Designing an antibody against an ArnR1-like winged helix-turn-helix protein

This site asks a binder to cover exposed aromatic and aliphatic side chains while satisfying the acidic and polar groups among them, since burying a charge without a partner is costly. The surface spans helices and loops of an ArnR1-like winged helix-turn-helix domain-containing protein from Nitrososphaerota. All structures and binding outcomes here are computed, and none is measured.

Target: MARKVISQSKEKRSRMELYYAVLNAMRIELIDNETVRPTRIQFLVGTSYDKLTTYFTELEEKNLIVTDPLILTEKGKKFLKEYDRIDELTKKLGIKFFQDD

Starting antibody Fv: VH: QVQLVQSGAEVKKPGASVKVSCKASGYTYDYYKIHWVRQAPGQGLEYMGWIDFYSGKTNYAQKFQGRVTMTRDTSISTVYMEVRRLRSDDTAVYYCATSDGLRNVWGQGTLVTVSS VL: DIVMTQSPSSLSASVGDRVTITCRASQNVEAYVHWYQHEPGKAPKLLIYAVDKLAGGVTSRFSGSGSGTDFTLTISTLQPEDFATYYCLQGNVKSSTFGGGTKVDIK

Predicted starting complex, target first:
Amino acid sequence: MARKVISQSKEKRSRMELYYAVLNAMRIELIDNETVRPTRIQFLVGTSYDKLTTYFTELEEKNLIVTDPLILTEKGKKFLKEYDRIDELTKKLGIKFFQDD
Amino acid sequence: QVQLVQSGAEVKKPGASVKVSCKASGYTYDYYKIHWVRQAPGQGLEYMGWIDFYSGKTNYAQKFQGRVTMTRDTSISTVYMEVRRLRSDDTAVYYCATSDGLRNVWGQGTLVTVSS
Amino acid sequence: DIVMTQSPSSLSASVGDRVTITCRASQNVEAYVHWYQHEPGKAPKLLIYAVDKLAGGVTSRFSGSGSGTDFTLTISTLQPEDFATYYCLQGNVKSSTFGGGTKVDIK
């Protein structure tokens, strides 16, 4: 389960994919909720709390989120939109774009 | 709604330590950071640092590195901020603060007086 | 650490005046700037977060703007309850820093 190690060695999420997962989880939570709860994001992303807080720090440094309150910035929303467009384009070309660095 | 309730006022002598508590109450504990801010008499607000309630990770402003320790007790939803080797210029009202949705939630403040 | 230079340090104004307070960062910050109101004897109150967004329950008389190094809080029509000290805060995760404050007094 953990991985069929050989065939899934590249299935580890890159830092970019992890950032996307965090930001996308936040976008989804904000559709129906006023607030983003860190433990809910942890659950949706499937990461440890310590790693999640590291990602939040890095995302805030990149101006993609604000903490206190925990929200997406306009730049964060744009990042998600552009990422979604790249993903859609690569699917039309038959290319998987999610790989580790 | 989250409320932050701080321990009562304290009078200390120079060289002593003080430990201020900040207890969260309400129906949710899904908050990320508790911040500490102080204001000395006649002065502006001064940022001290934060503690992540769940992980216990801390970040201290440079001025307070080495003199301030923040801890938490998850079983009673309480964070603590300790200032050691107190000086007269540590006399201030000390606040804890956190986010609750799009609101900032602040404790009522704790006056710490350092006098010889 | 980023130094936030706030000006003016104090001002006198009348009810109904438009008040503008500025805050300048010592280096270009893409980090968000927040604005707080502080009345003596009370806890500080968040007014504006992330440069230009109103905090919950805050009147639209308050607005924020700015980018880079220069940020502004505006009170469009000063009311009696607005006489207080105002602080900017740069909210960088590694270090947060308040400006020196602007005391708004009744004229």

Numbering is sequential along each chain. Antibody residues are marked heavy or light; all others belong to the target. Each design is compared with the reference, the best so far, and its replacements are kept only if it becomes the new reference.

1. What does heavy Y54->H / light V93->S do? Prediction: it comes out ahead and becomes the reference. In CDR-H2, histidine keeps tyrosine's contact with target Y49. In CDR-L3, valine rests against T57 and E60, whereas serine hydrogen-bonds to E60. A hydroxyl plausibly suits that acid, though neither replacement is tested alone.

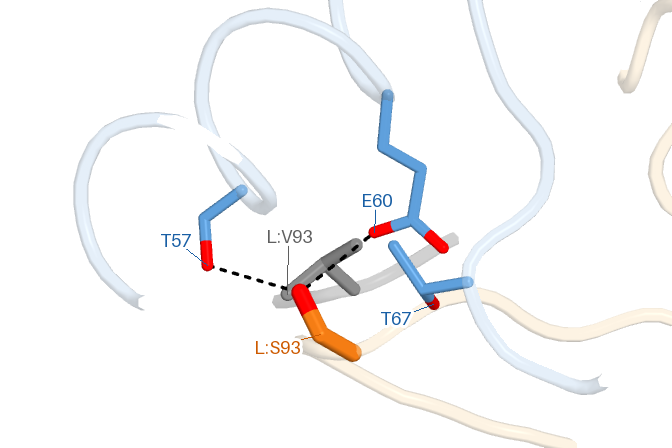
Light V93->S near target T57, E60 and T67, with old side chains gray, new ones orange and target residues blue. Here and below, any dashes link polar atoms that lie close in one sampled model; only those that persist from model to model count as bonds in the text.

2. How does heavy K33->R / heavy D52->T fare? Prediction: a large loss. In the reference, the CDR-H1 lysine hydrogen-bonds to T67 and the CDR-H2 aspartate to target Y49. The new design has no reliable pose, so its contacts cannot show which replacement matters.

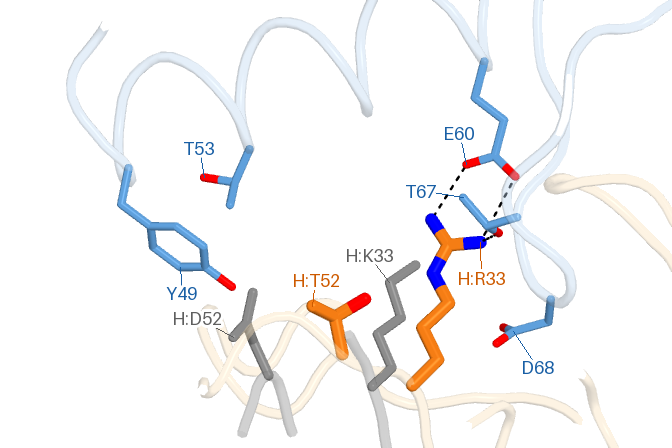
Heavy K33->R / heavy D52->T near target Y49, T67 and D68.

3. What follows from light Y32->R / light N92->M? Prediction: about level, so the reference stays. In CDR-L1, arginine retains tyrosine's hydrogen bond to the E60 backbone but loses I65 and V66. In CDR-L3, methionine only grazes E60, where asparagine sits snugly. New contacts elsewhere, including a salt bridge from light E30 to K75, may compensate.

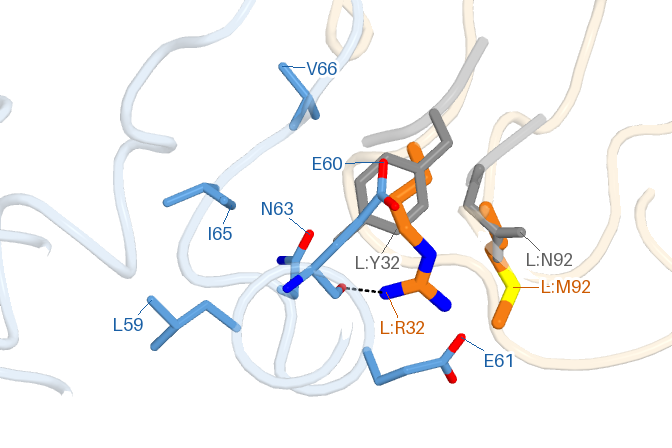
Light Y32->R / light N92->M near target E60, I65 and V66.

4. What about heavy D100->L / heavy G101->A? Prediction: far less likely to bind, with no dependable pose. In the reference, this CDR-H3 aspartate makes no lasting target contact and the glycine just brushes T35 and P69. Their role may be to shape the loop.

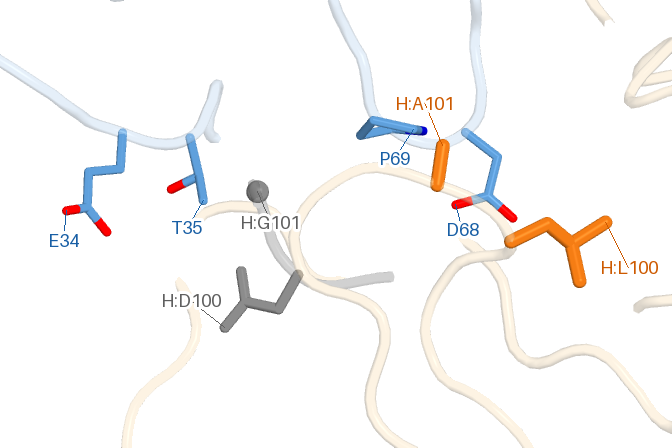
Heavy D100->L / heavy G101->A laid onto the earlier pose, near target T35 and P69.

5. How does heavy S99->K compare? Prediction: it ranks lower. This CDR-H3 serine lightly touches D68 and P69, while lysine forms a salt bridge with D68. That does not explain the loss; burying a long, charged side chain may cost more than the pairing returns.

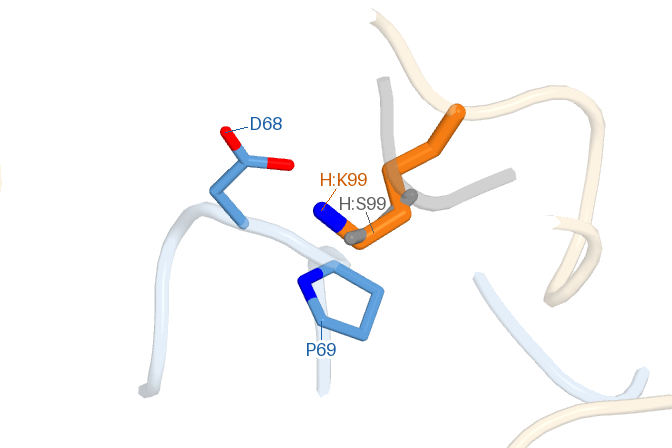
Heavy S99->K beside target D68 and P69.

6. What is the effect of light Y49->D? Prediction: binding is sharply diminished, and the pose is uncertain. The framework tyrosine lies against P69 and I71. A short, charged aspartate is probably a poor cover for this nonpolar patch.

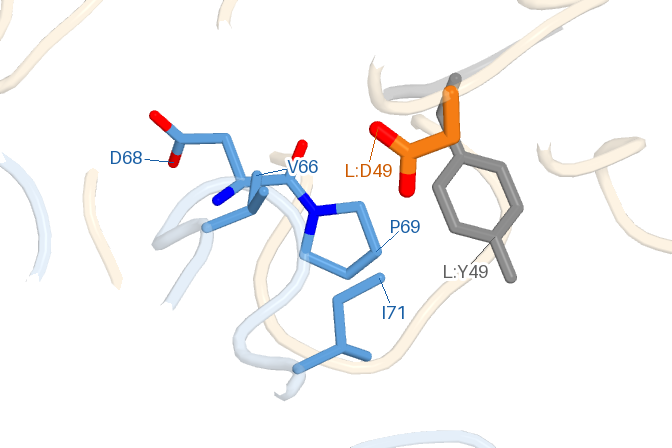
Light Y49->D near target P69 and I71.

7. Where does heavy Y32->K rank? Prediction: behind the reference. The CDR-H1 tyrosine nestles against P38 and F56, while lysine finds no stable contact. A broad ring likely fits these nonpolar partners better than a flexible, charged chain.

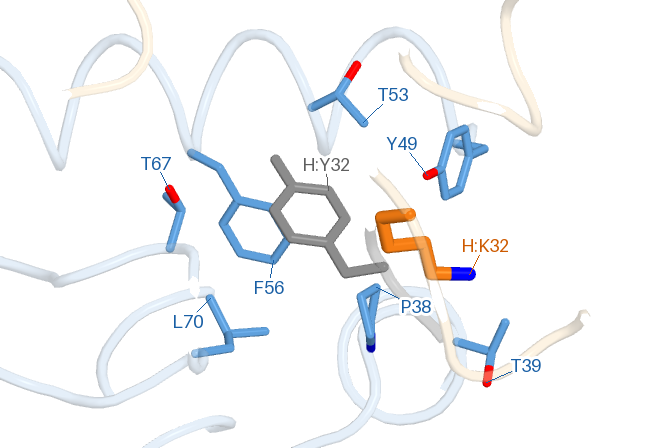
Heavy Y32->K near target P38 and F56.

8. What happens with heavy Y32->F / light S93->T? Prediction: a loss. Phenylalanine lets go of P38 and F56, and threonine touches E60 without serine's hydrogen bonds. Heavy Y31 picks up F56, but heavy D52 leaves target Y49. A ring alone may not suffice at heavy 32, although either replacement could be responsible.

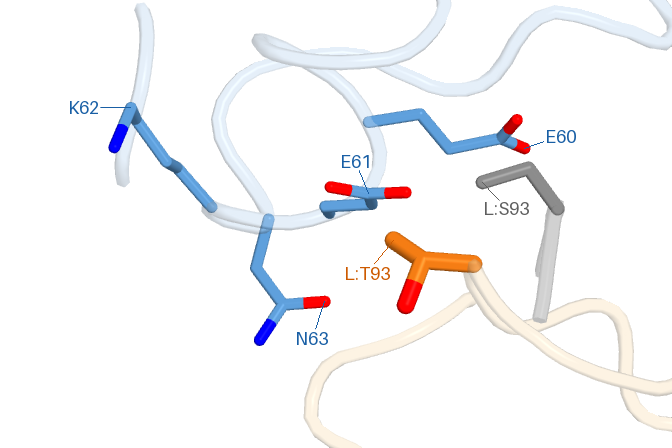
Light S93->T near target E60 and E61, with the old binder laid onto the new pose.

9. What does heavy S55->N bring? Prediction: a gain, making this the reference. Like serine, this CDR-H2 asparagine leans on target Y49, and it adds a hydrogen bond to D50. Its longer reach and amide donor probably suit that acid. Heavy Y32 also regains contact with T53.

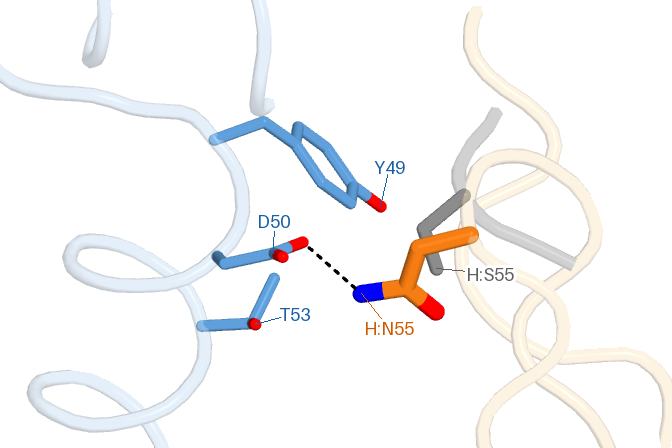
Heavy S55->N beside target Y49, D50 and T53.

10. How does light V29->T perform? Prediction: it ranks higher and becomes the reference. Neither side chain holds a target contact, but nearby light E30 trades its hydrogen bond to N63 for one involving backbone, and light Y32 gains one to the N63 backbone. The effect may come through the shape of CDR-L1.

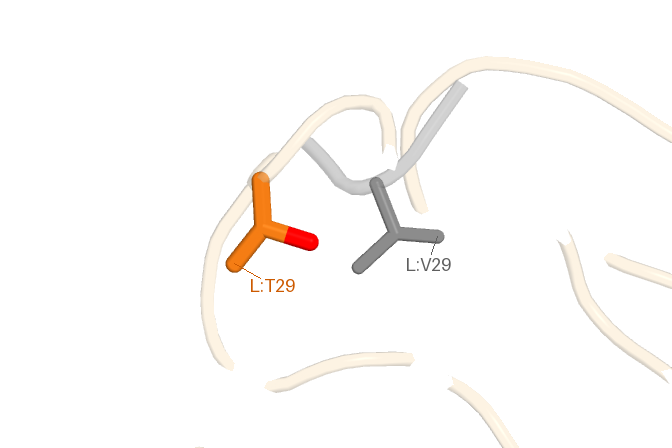
Light V29->T, with the old binder laid onto the new pose and no target residue close enough to draw.

11. What comes of heavy Y29->L? Prediction: less likely to bind. This CDR-H1 tyrosine only skims T39, and leucine has no settled contact. Heavy Y32 loses T67, and the backbone hydrogen bonds between CDR-L1 and N63 disappear, suggesting that the ring supports the wider fit.

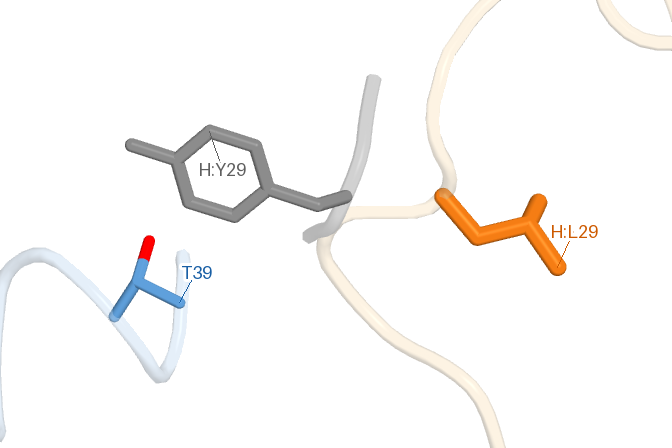
Heavy Y29->L near target T39.

12. How does heavy D52->R fare? Prediction: far behind. Arginine abandons aspartate's hydrogen bond to target Y49 for a salt bridge with E60 and a hydrogen bond to T67. The pose shifts, and heavy D30 slips off R37 and T39. The new bonds apparently cannot repay that disruption.

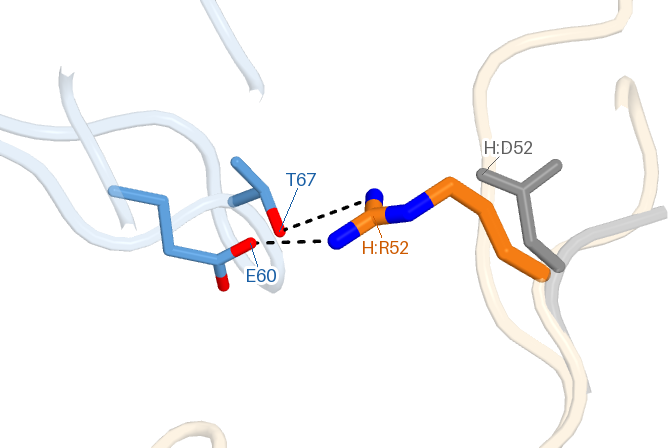
Heavy D52->R near target E60 and T67, with the old binder laid onto the new pose.

13. What does light K53->R do? Prediction: essentially no change, and the reference stands. The CDR-L2 lysine forms a salt bridge with E74. Arginine instead hydrogen-bonds to the L72 backbone, close to the like charge of K77, in what seems an even trade.

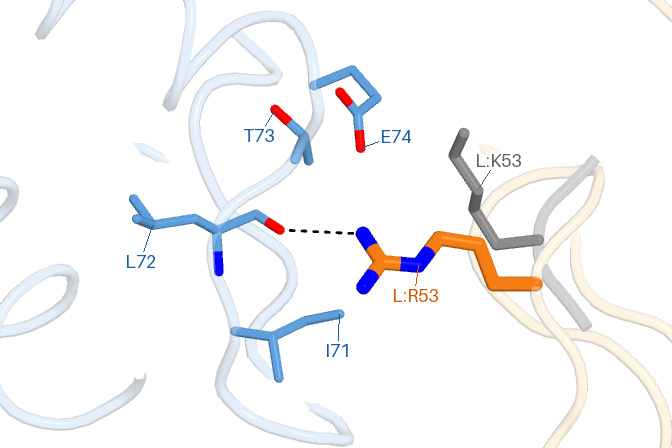
Light K53->R near target L72 and E74.

14. Where does heavy D100->E / heavy G101->D rank? Prediction: lower. Both positions still only brush the target near T35, and the new aspartate approaches the acidic E34. CDR-L1 loses its backbone hydrogen bonds with N63. Charge repulsion or an altered CDR-H3 shape could contribute.

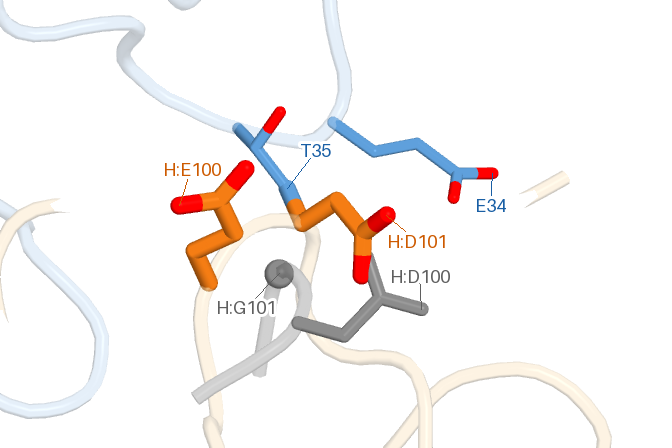
Heavy D100->E / heavy G101->D near target E34 and T35.

15. What follows from heavy D52->L? Prediction: a large loss. Leucine cannot make aspartate's hydrogen bond to target Y49 and finds no lasting partner. The pose moves, and heavy D30 again leaves R37 and T39. Together with the arginine and threonine designs, this suggests that the short carboxylate helps position the antibody.

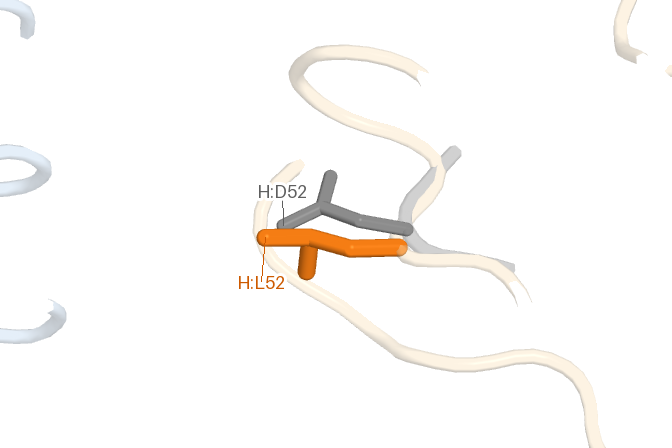
Heavy D52->L, with the old binder laid onto the new pose and no target residue close enough to draw.

16. What is the effect of heavy H54->P? Prediction: diminished binding. Proline still contacts target Y49, as histidine does, but hydrogen bonds from heavy K33 to T67 and light Y32 to N63 vanish. Its constrained backbone may distort CDR-H2.

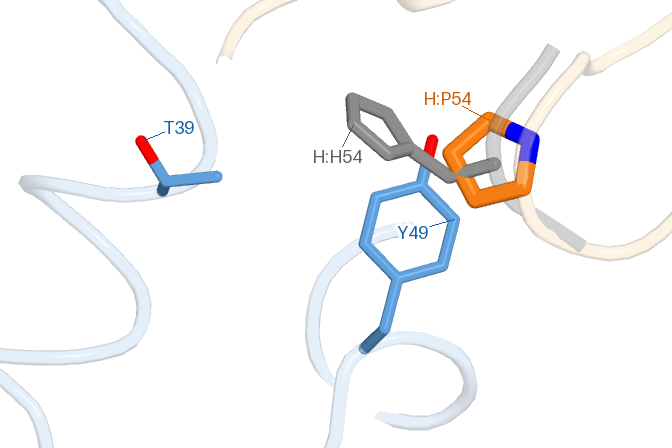
Heavy H54->P near target T39 and Y49.

17. How does light N92->G / light K94->R compare? Prediction: it comes out behind. In CDR-L3, arginine preserves lysine's contact with T57 and salt bridge with E61, while glycine gives up most of asparagine's contact with E60. Light Y32 also loses its hydrogen bond to N63. The replacements' effects cannot be separated.

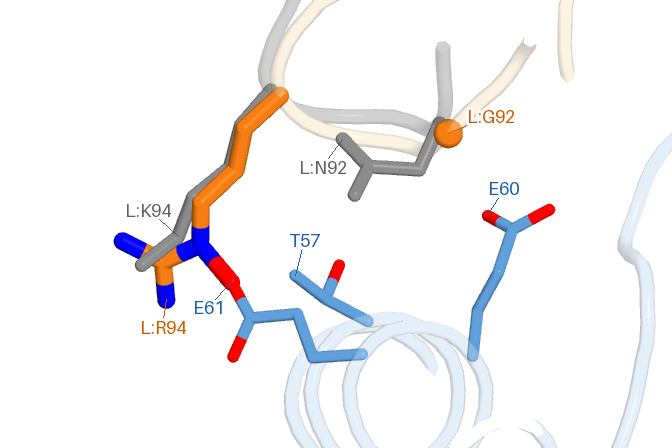
Light N92->G / light K94->R near target T57, E60 and E61.

18. What happens with heavy G101->R? Prediction: it ranks lower. Arginine reaches across P69 and I71, well beyond glycine's faint touch, but heavy L102 loses P69 and CDR-L1 loses its backbone hydrogen bonds with N63. Every design replacing this glycine falls behind, so the loop may need its small size or flexibility.

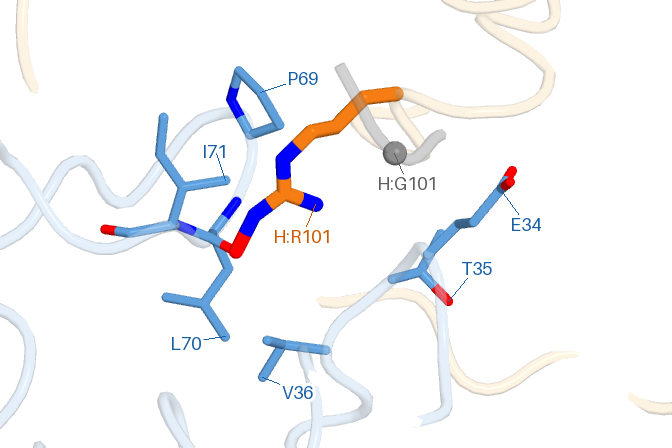
Heavy G101->R near target T35, P69 and I71.

The best overall is design 10, carrying heavy Y54->H / heavy S55->N / light V29->T / light V93->S. It ranks far above the start in the prediction, and its modelled interface is moderately confident.

Final sequence: VH: QVQLVQSGAEVKKPGASVKVSCKASGYTYDYYKIHWVRQAPGQGLEYMGWIDFHNGKTNYAQKFQGRVTMTRDTSISTVYMEVRRLRSDDTAVYYCATSDGLRNVWGQGTLVTVSS VL: DIVMTQSPSSLSASVGDRVTITCRASQNTEAYVHWYQHEPGKAPKLLIYAVDKLAGGVTSRFSGSGSGTDFTLTISTLQPEDFATYYCLQGNSKSSTFGGGTKVDIK

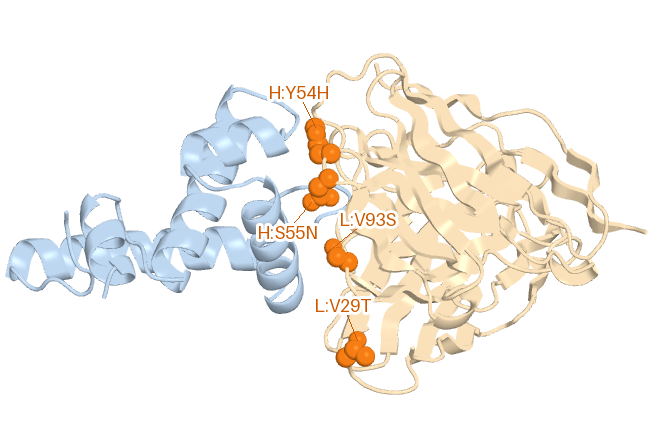
The final complex, with the target pale blue, the binder pale orange and side chains that differ from the start as orange spheres.

For this target, the predictions favor tyrosines over the nonpolar patches: heavy Y32 on P38 and F56, and light Y49 on P69 and I71. Around target Y49 and D50, they favor aspartate at heavy 52 and asparagine at heavy 55, with histidine between them at heavy 54. Along the acidic helix, the preferred design offers a small hydroxyl, light S93, to E60 and a positive charge, light K94, to E61. Threonine at light 29 seems to help indirectly. Heavy D30 pairs with R37, and heavy K33 and heavy H35 meet D68, though none of these three is tested alone.

The predictions argue against swapping those tyrosines for charged residues, replacing heavy D52 or heavy Y29, putting proline at heavy 54, and adding bulk at heavy S99 or heavy G101. They favor modest polar changes that preserve the pose over long, charged side chains that reach for new partners.